# Substitutions in a nanobody designed against a Microbulbifer DNA glycosylase

The starting design is a nanobody (VHH) that sits on DNA-3-methyladenine glycosylase 1 from Microbulbifer, mainly through CDR2 and CDR3. All structures and binding effects here are a prediction model's estimates, presumably reasonable but not measured.

Target: MRSFDDIEAPVIERFGSRKALDAELAKPKSKAVLRKVPDDRWLSEASRAVMQAGFNWTVVRKKWSRIEEIFHGFDLHHCAFMPDEGLEDVMKQDGMIRHWAKTKAIRDNATFFFELSRSHNGLGNYFASWEPTSYVENLRALQKGGSRLGGRTGQIFLRRMGVDSPIFSPDMVLALVREGVVLKSPSSKKDLTAVQEALTQWQSESKRSLNEISQILAYSVG

Starting design: QVQLVESGGGSVQAGGSLRLSCAASGYAIKRSAVAWFRQAPGKGDERVAVIFTRTGVANYADSVKGRFTISQDNAKNTVYLQMNSLKPEDTALYYCASGLDGGFDELYENWGQGTQVTVSS

The two are predicted to dock like this:
Amino acid sequence: MRSFDDIEAPVIERFGSRKALDAELAKPKSKAVLRKVPDDRWLSEASRAVMQAGFNWTVVRKKWSRIEEIFHGFDLHHCAFMPDEGLEDVMKQDGMIRHWAKTKAIRDNATFFFELSRSHNGLGNYFASWEPTSYVENLRALQKGGSRLGGRTGQIFLRRMGVDSPIFSPDMVLALVREGVVLKSPSSKKDLTAVQEALTQWQSESKRSLNEISQILAYSVG
Amino acid sequence: QVQLVESGGGSVQAGGSLRLSCAASGYAIKRSAVAWFRQAPGKGDERVAVIFTRTGVANYADSVKGRFTISQDNAKNTVYLQMNSLKPEDTALYYCASGLDGGFDELYENWGQGTQVTVSS
């Protein structure tokens, strides 16, 4: 794989300067900001990402205010202890997206988040504890403990909440393949370990967040 | 509250031109990426152009390169799509979107309702 300076150089040139490129890059929120985010906001955004996966994103967005009401503002305790009969009642509500497996995933993720919240004194503290050098370990734990938070869905959730995370978009995957990090979209432990090593090396070289590295990799292909 | 409102759609014969407008309210476009998407009948959404509004850098889908131009007017808080040499294949609902991260379609958080463009042969 090339140095990050070599990858970044043509992107910088396209934007006119490093300063101009930096102005167009989104950055993660600070740990202090993340710690203040209430538990219900983490569950709401995870649930929205699950509902949007493979579906019309605008439809989900337009319905989300109503879905917030149906799930009682995504109160973590309420959602975590909802029985199957409660989920069936949710499925009948006007404005709900009628997808059983995704609806169950909201409750299952609430149960998972409830446990994380108890053990970390809040989900904000849990997600603020993530470091770039252990990103893949944390991503795998999120994917194993959660429901339907695998692949890009989990990363979209993290990025929307302001957690420092890449997104394995088609363009980023093309960049990773170009650099010889992986042969295809990373999903196995072996592939994700190779990606973590590459991200750690590029972060060390550039001092950039994973957000910024991900964006620059995508821009380097498109 | 952020709103994006498209205008300038309509019917035109092949070879003609249209200019679409995306007027923003509730935030300043100079601090975001703004893109035009289109949805043709029987097809998924396609991002046709993006402008990185802090720098004015633009990217285009191959299907529209050389024919479409995206631009901004920060004073009017508006992004434009100039569409020249229109083809029947350009017939679609055109809508704009904005987000802080222009490299990933999934991170466009604000979406307009769309304006119809119909190109007849």
């Amino acid at each position: 794989m090339r140095s990050f300076d070599d990858i970044e150089a043509p992107v910088i040139e396209r934007f006119g300067s490093r300063k101009a490129l930096d102005a167009e890059l989104a950055k993660p929120k600070s740990k202090a900001v993340l710690r203040k985010v209430p538990d219900d906001r983490w569950l709401s955004e995870a649930s929205r990402a699950v509902m949007q996966a493979g579906f019309n994103w605008t439809v989900v967005r337009k319905k989300w205010s109503r879905i917030e009401e149906i799930f009682h503002g995504f109160d973590l305790h309420h959602c975590a202890f909802m029985p199957d009969e409660g989920l069936e009642d949710v499925m009948k509500q006007d404005g709900m997206i009628r997808h059983w497996a995704k609806t169950k995933a909201i409750r299952d993720n609430a149960t998972f988040f409830f446990e994380l919240s108890r053990s970390h004194n809040g989900l904000g503290n849990y997600f603020a504890s993530w470091e770039p050098t252990s990103y893949v370990e944390n991503l795998r734990a999120l994917q194993k403990g959660g429901s339907r938070l695998g692949g890009r869905t989990g990363q979209i959730f993290l990025r929307r909440m302001g957690v420092d995370s890449p997104i394995f978009s088609p363009d980023m995957v093309l960049a990773l393949v170009r650099e010889g990090v992986v042969l295809k979209s990373p999903s196995s432990k072996k592939d994700l370990t190779a990606v973590q090593e590459a991200l750690t090396q590029w972060q060390s070289e550039s001092k950039r967040s994973l957000n910024e590295i991900s964006q620059i990799l995508a821009y380097s292909v498109g | 509250q952020v709103q994006l409102v498209e205008s300038g759609g309509g019917s035109v014969q092949a070879g003609g031109s249209l200019r679409l407008s995306c007027a923003a309210s509730g935030y300043a476009i100079k601090r975001s990426a703004v893109a035009w998407f289109r949805q043709a009948p029987g097809k998924g959404d396609e991002r046709v152009a993006v402008i990185f509004t802090r720098t004015g850098v633009a990217n285009y889908a191959d299907s529209v390169k050389g024919r479409f131009t995206i631009s901004q007017d920060n004073a009017k808080n508006t992004v434009y799509l100039q569409m020249n040499s229109l083809k029947p294949e350009d017939t679609a609902l055109y809508y704009c979107a904005s987000g802080l991260d222009g490299g990933f379609d999934e991170l466009y958080e604000n979406w307009g309702q769309g304006t119809q463009v119909t190109v007849s042969s």

Numbering is sequential along each chain and follows no antibody scheme. In CDR2, binder F52 and V57 rest against target F15, while binder R54 and T55 hydrogen-bond to target E24. In CDR3, binder F104 and L107 cover target I167. Binder D101, E106 and E109 form salt bridges with target arginines R48, R152, R159 and R160.

## F104->L and E109->S

The mutant with F104->L and E109->S is predicted to weaken binding. Binder F104 spans target I167, S169, S214, Q215 and A218, whereas leucine reaches only I167. Serine at 109 gives up the salt bridges to target R48 and R160, and CDR2 also loses hydrogen bonds. Either substitution could be responsible, and the starting design remains the running best.

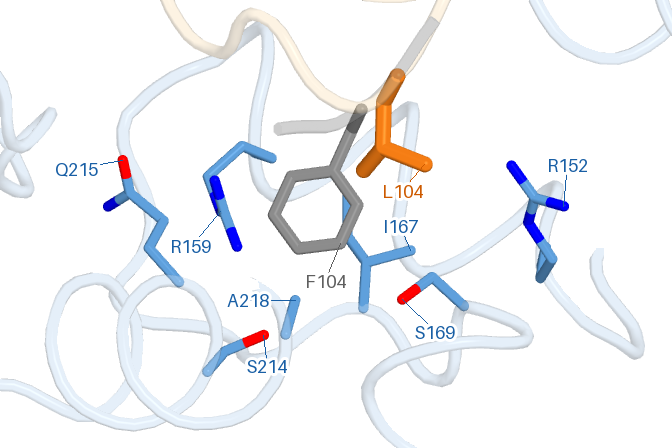
F104->L near target I167, Q215 and A218, with the old side chain gray, the new one orange and target residues blue. Dashes in these pictures mark polar contacts in a single prediction; the text goes by what most predictions agree on, which may be fewer bonds.

## R54->N and G103->S

Together, R54->N and G103->S are predicted to strengthen binding. Asparagine keeps the arginine's contacts with target A23 and E24. Where glycine only grazes target Y219, serine lies against Q215 and Y219 and makes a backbone hydrogen bond to the latter, a plausible source of the gain. Neighboring binder F104 shifts toward target R152 and P170. Both substitutions are carried forward.

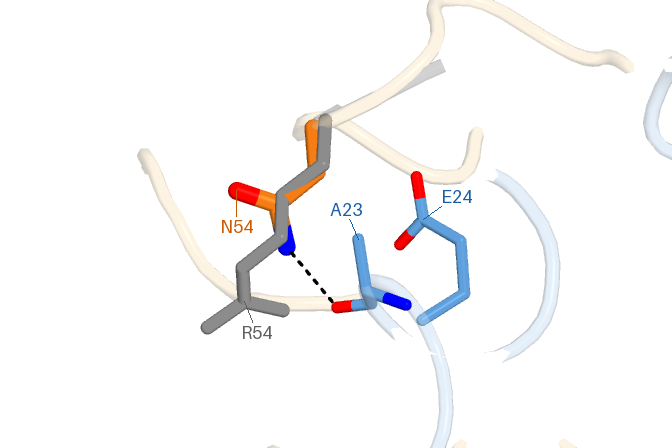
R54->N beside target A23 and E24.

## T55->E and F104->Y

Combining T55->E with F104->Y is predicted to weaken binding greatly, and neither is kept. The mutant cannot be placed reliably, so its contacts are unknown. Binder T55 hydrogen-bonds to target E24 in the running best, and a glutamate there might repel that acid, though the tyrosine may also contribute.

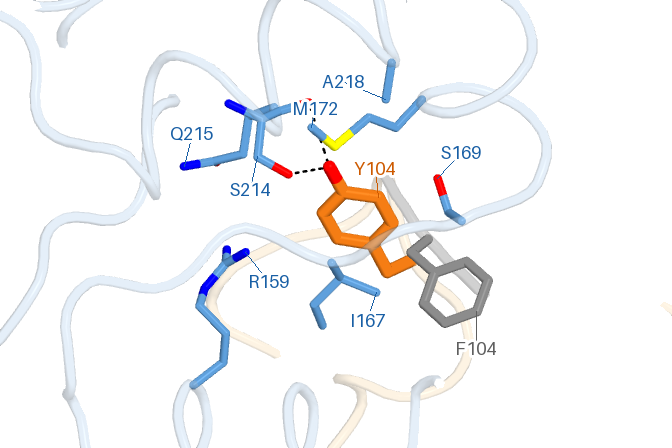
F104->Y with target I167, S169 and S214.

## L100->R and F104->D

With L100->R and F104->D, predicted binding is about unchanged. Arginine, like leucine, only skims target E24 and A26. Aspartate forms a salt bridge with target R152 but gives up S169 and P170, and binder S103 loses its hydrogen bond to target Y219. Gains and losses may cancel, and the running best stands.

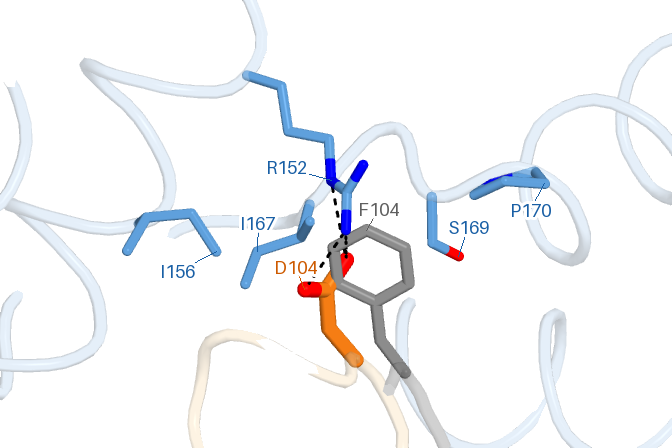
F104->D near target R152 and I167.

## V57->Q and E106->Y

The V57->Q and E106->Y mutant is predicted to weaken binding sharply and is dropped. Its placement is too uncertain to give contacts. Glutamine may suit target F15 less well than the nonpolar valine, or tyrosine may crowd the spot where binder E106 meets target W57 and I156.

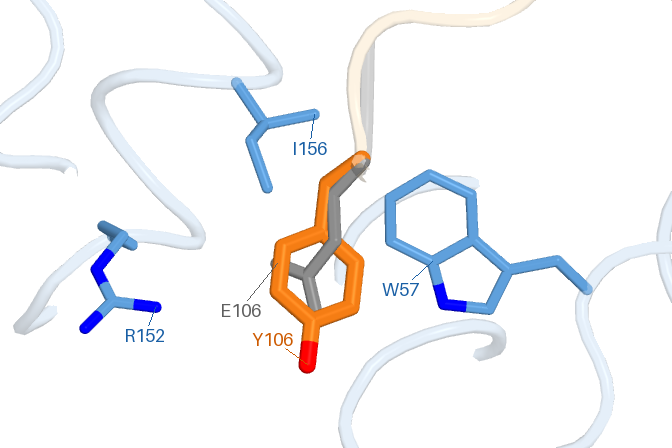
E106->Y laid onto the earlier design's pose, with target W57, R152 and I156.

## V57->P and F104->Y

Pairing V57->P with F104->Y is predicted to weaken binding by a wide margin. Proline still touches target F15, and tyrosine trades target R152 and P170 for a hydrogen bond to S214. However, binder N54 and T55 lose hydrogen bonds to target A23 and E24, perhaps because proline distorts CDR2, and binder S103 leaves target Q215. Neither substitution is retained.

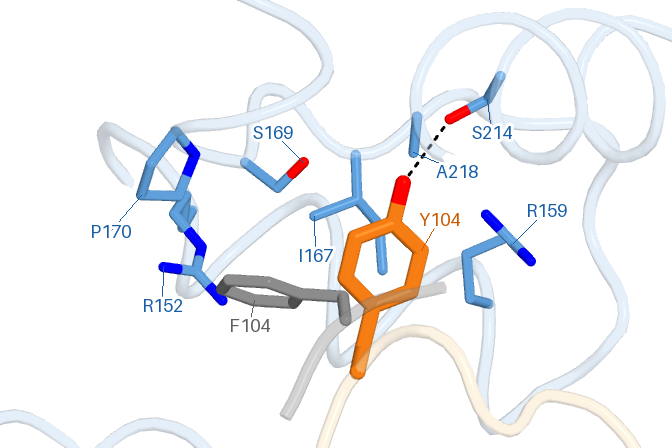
F104->Y among target R152, I167, S169 and S214.

## V57->Y, G102->S, S103->L and E109->D

As a set, V57->Y, G102->S, S103->L and E109->D are predicted to weaken binding severely, leaving the running best in place. No dependable binding geometry emerges. Larger side chains at binder 102 and 103 might fit poorly beside target Q215 and Y219, but no single cause can be identified.

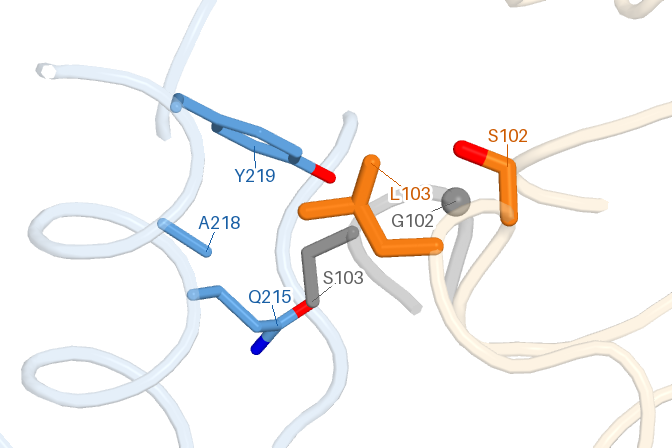
S103->L and G102->S with target Q215, A218 and Y219.

## F52->Y, N59->T, S103->N and L107->E

The mutant carrying F52->Y, N59->T, S103->N and L107->E is also predicted to weaken binding greatly and is discarded. With its position unresolved, only the old contacts offer clues. Binder F52 lies against target F15, E24 and Y219, and binder L107 against target R159 and I167. Added polarity could disrupt either patch.

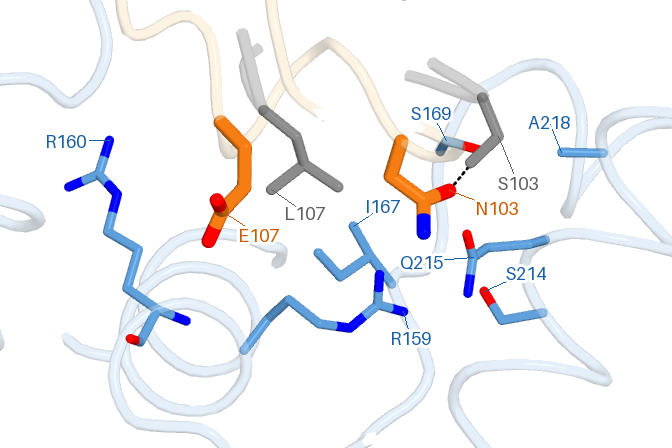
S103->N and L107->E with target R159, I167 and Q215.

## S32->L and E106->Q

Introducing S32->L and E106->Q leaves predicted binding much the same, and neither is adopted. Leucine finds no lasting contact, and binder N54 loses its hydrogen bond to target A23. Glutamine rests on target W57 and I156 as glutamate does, suggesting that binder position 106 does not need a charge.

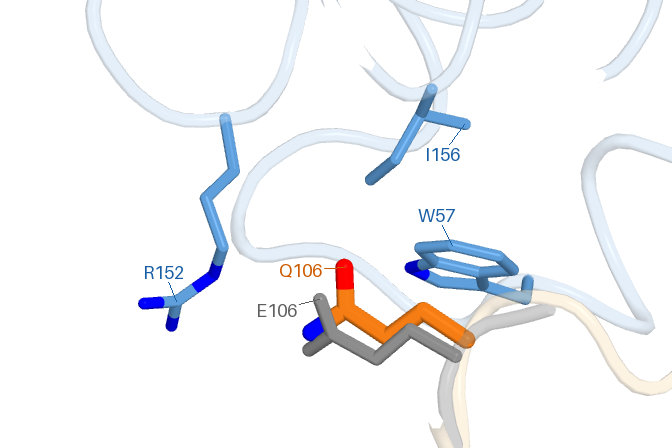
E106->Q beside target W57, R152 and I156.

## F104->D and E106->A

The combination of F104->D and E106->A is predicted to strengthen binding. Aspartate pairs with target R152 while staying against I167 and S169. Alanine still reaches target W57 and I156 and adds a backbone hydrogen bond to R160. Since F104->D brings no net gain alongside L100->R, its context seems to matter: removing binder E106 may spare D104 a nearby like charge. This mutant becomes the running best.

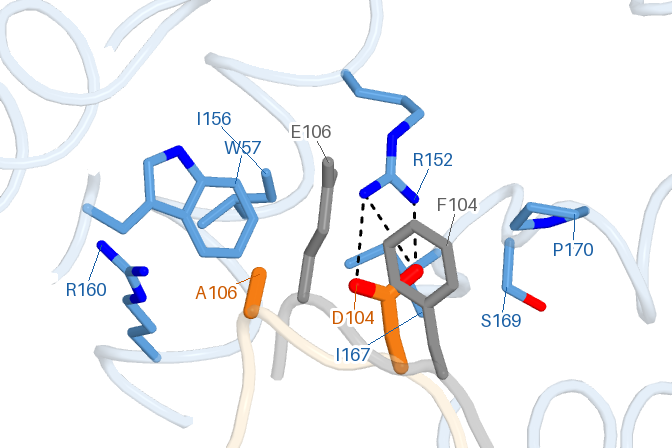
F104->D and E106->A with target W57, R152, R160 and I167.

## N54->H and D101->E

Substitutions N54->H and D101->E are predicted to weaken binding and are not kept. Histidine retains the backbone hydrogen bond to target E24 and also touches A23. Glutamate preserves the salt bridge to target R159 and the contacts with A26 and Q215. The contacts do not explain the loss.

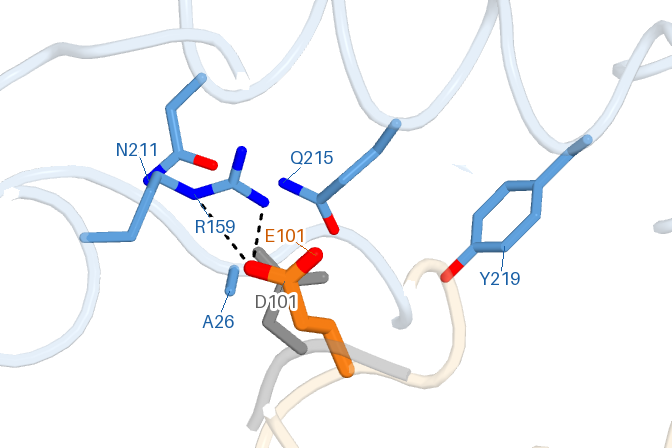
D101->E near target A26, R159 and Q215.

## G102->F and A106->L

Making G102->F and A106->L is predicted to weaken binding substantially. Both side chains gain contact, phenylalanine with target Y219 and leucine with target Q52. Yet binder D101 and S103 come away from target Q215, and S103 no longer rests on Y219. The extra bulk appears to displace its neighbors in CDR3, and the running best is unchanged.

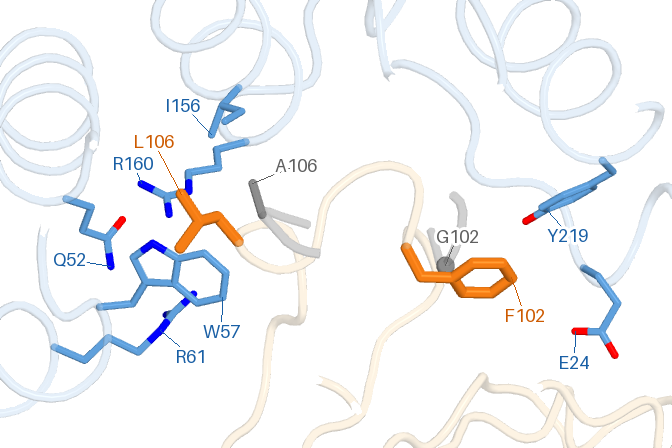
A106->L and G102->F with target Q52, W57, I156 and Y219.

## A28->L, K30->D, S32->K and T53->R

Taken together, A28->L, K30->D, S32->K and T53->R are predicted to strengthen binding. Where serine only brushes target E24, the longer lysine extends along E24, L25 and A26 and hydrogen-bonds to the backbone of A23. Binder positions 28 and 30 make no stable contact before or after, and 53 stays marginal. Lysine is thus the likeliest contributor, although no mutant isolates it. All four are carried forward.

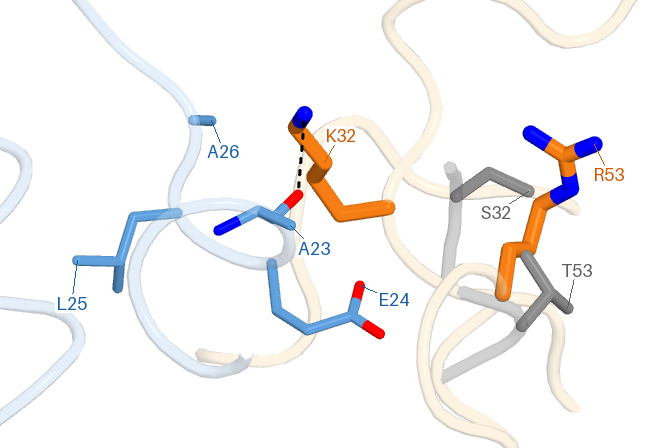
S32->K and T53->R beside target A23, E24, L25 and A26.

## L107->G and E109->D

The L107->G and E109->D mutant is predicted to weaken binding and is set aside. Glycine loses the leucine's contacts with target R159 and I167. Binder E109 bridges to target R48 and R160 despite the like charge of target E45 nearby, and aspartate seems too short to do the same. Binder K32 also slips off target L25 and A26.

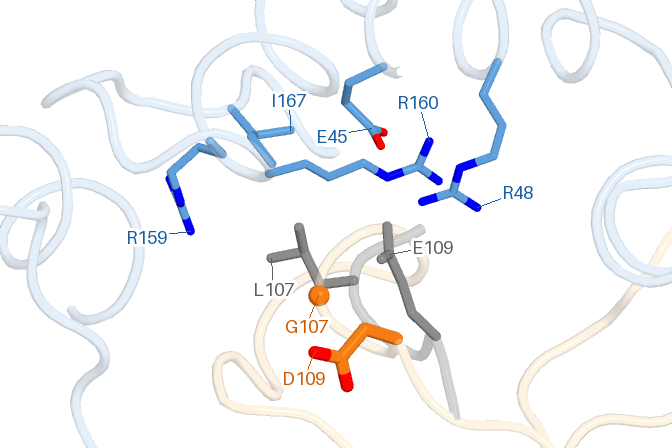
E109->D and L107->G with target E45, R48, R159, R160 and I167.

## The final design

The overall best design carries A28->L, K30->D, S32->K, T53->R, R54->N, G103->S, F104->D and E106->A. It is predicted to bind far more strongly than the start, with a confidently modelled interface.

Final design: QVQLVESGGGSVQAGGSLRLSCAASGYLIDRKAVAWFRQAPGKGDERVAVIFRNTGVANYADSVKGRFTISQDNAKNTVYLQMNSLKPEDTALYYCASGLDGSDDALYENWGQGTQVTVSS

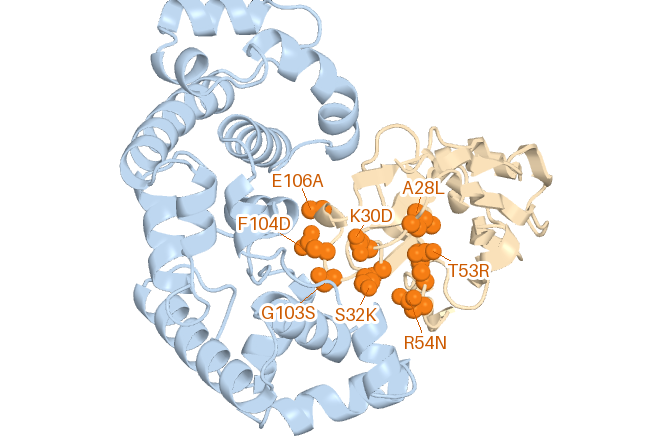
The final complex, with the target pale blue, the binder pale orange and side chains that differ from the start as orange spheres.

## What the predictions favor

Along target A23 to A26, the predictions favor hydrogen-bonding binder residues: a long lysine at 32, asparagine at 54 and threonine at 55. Beside them, nonpolar binder F52 and V57 cover target F15.

In CDR3, they favor acids that reach the target's arginines, with binder D101 at R159, D104 at R152 and E109 at R48 and R160. Binder L107 supplies nonpolar contact with target I167. Small binder residues fit between these anchors, G102 and S103 by target Y219 and A106 by target W57 and I156.

The predictions disfavor bulk at binder 102, 103 and 106, tyrosine at 104, an acid at 55, replacement of V57 or L107, and shortening of E109. Because every mutant combines substitutions, each preference for a single position remains an inference.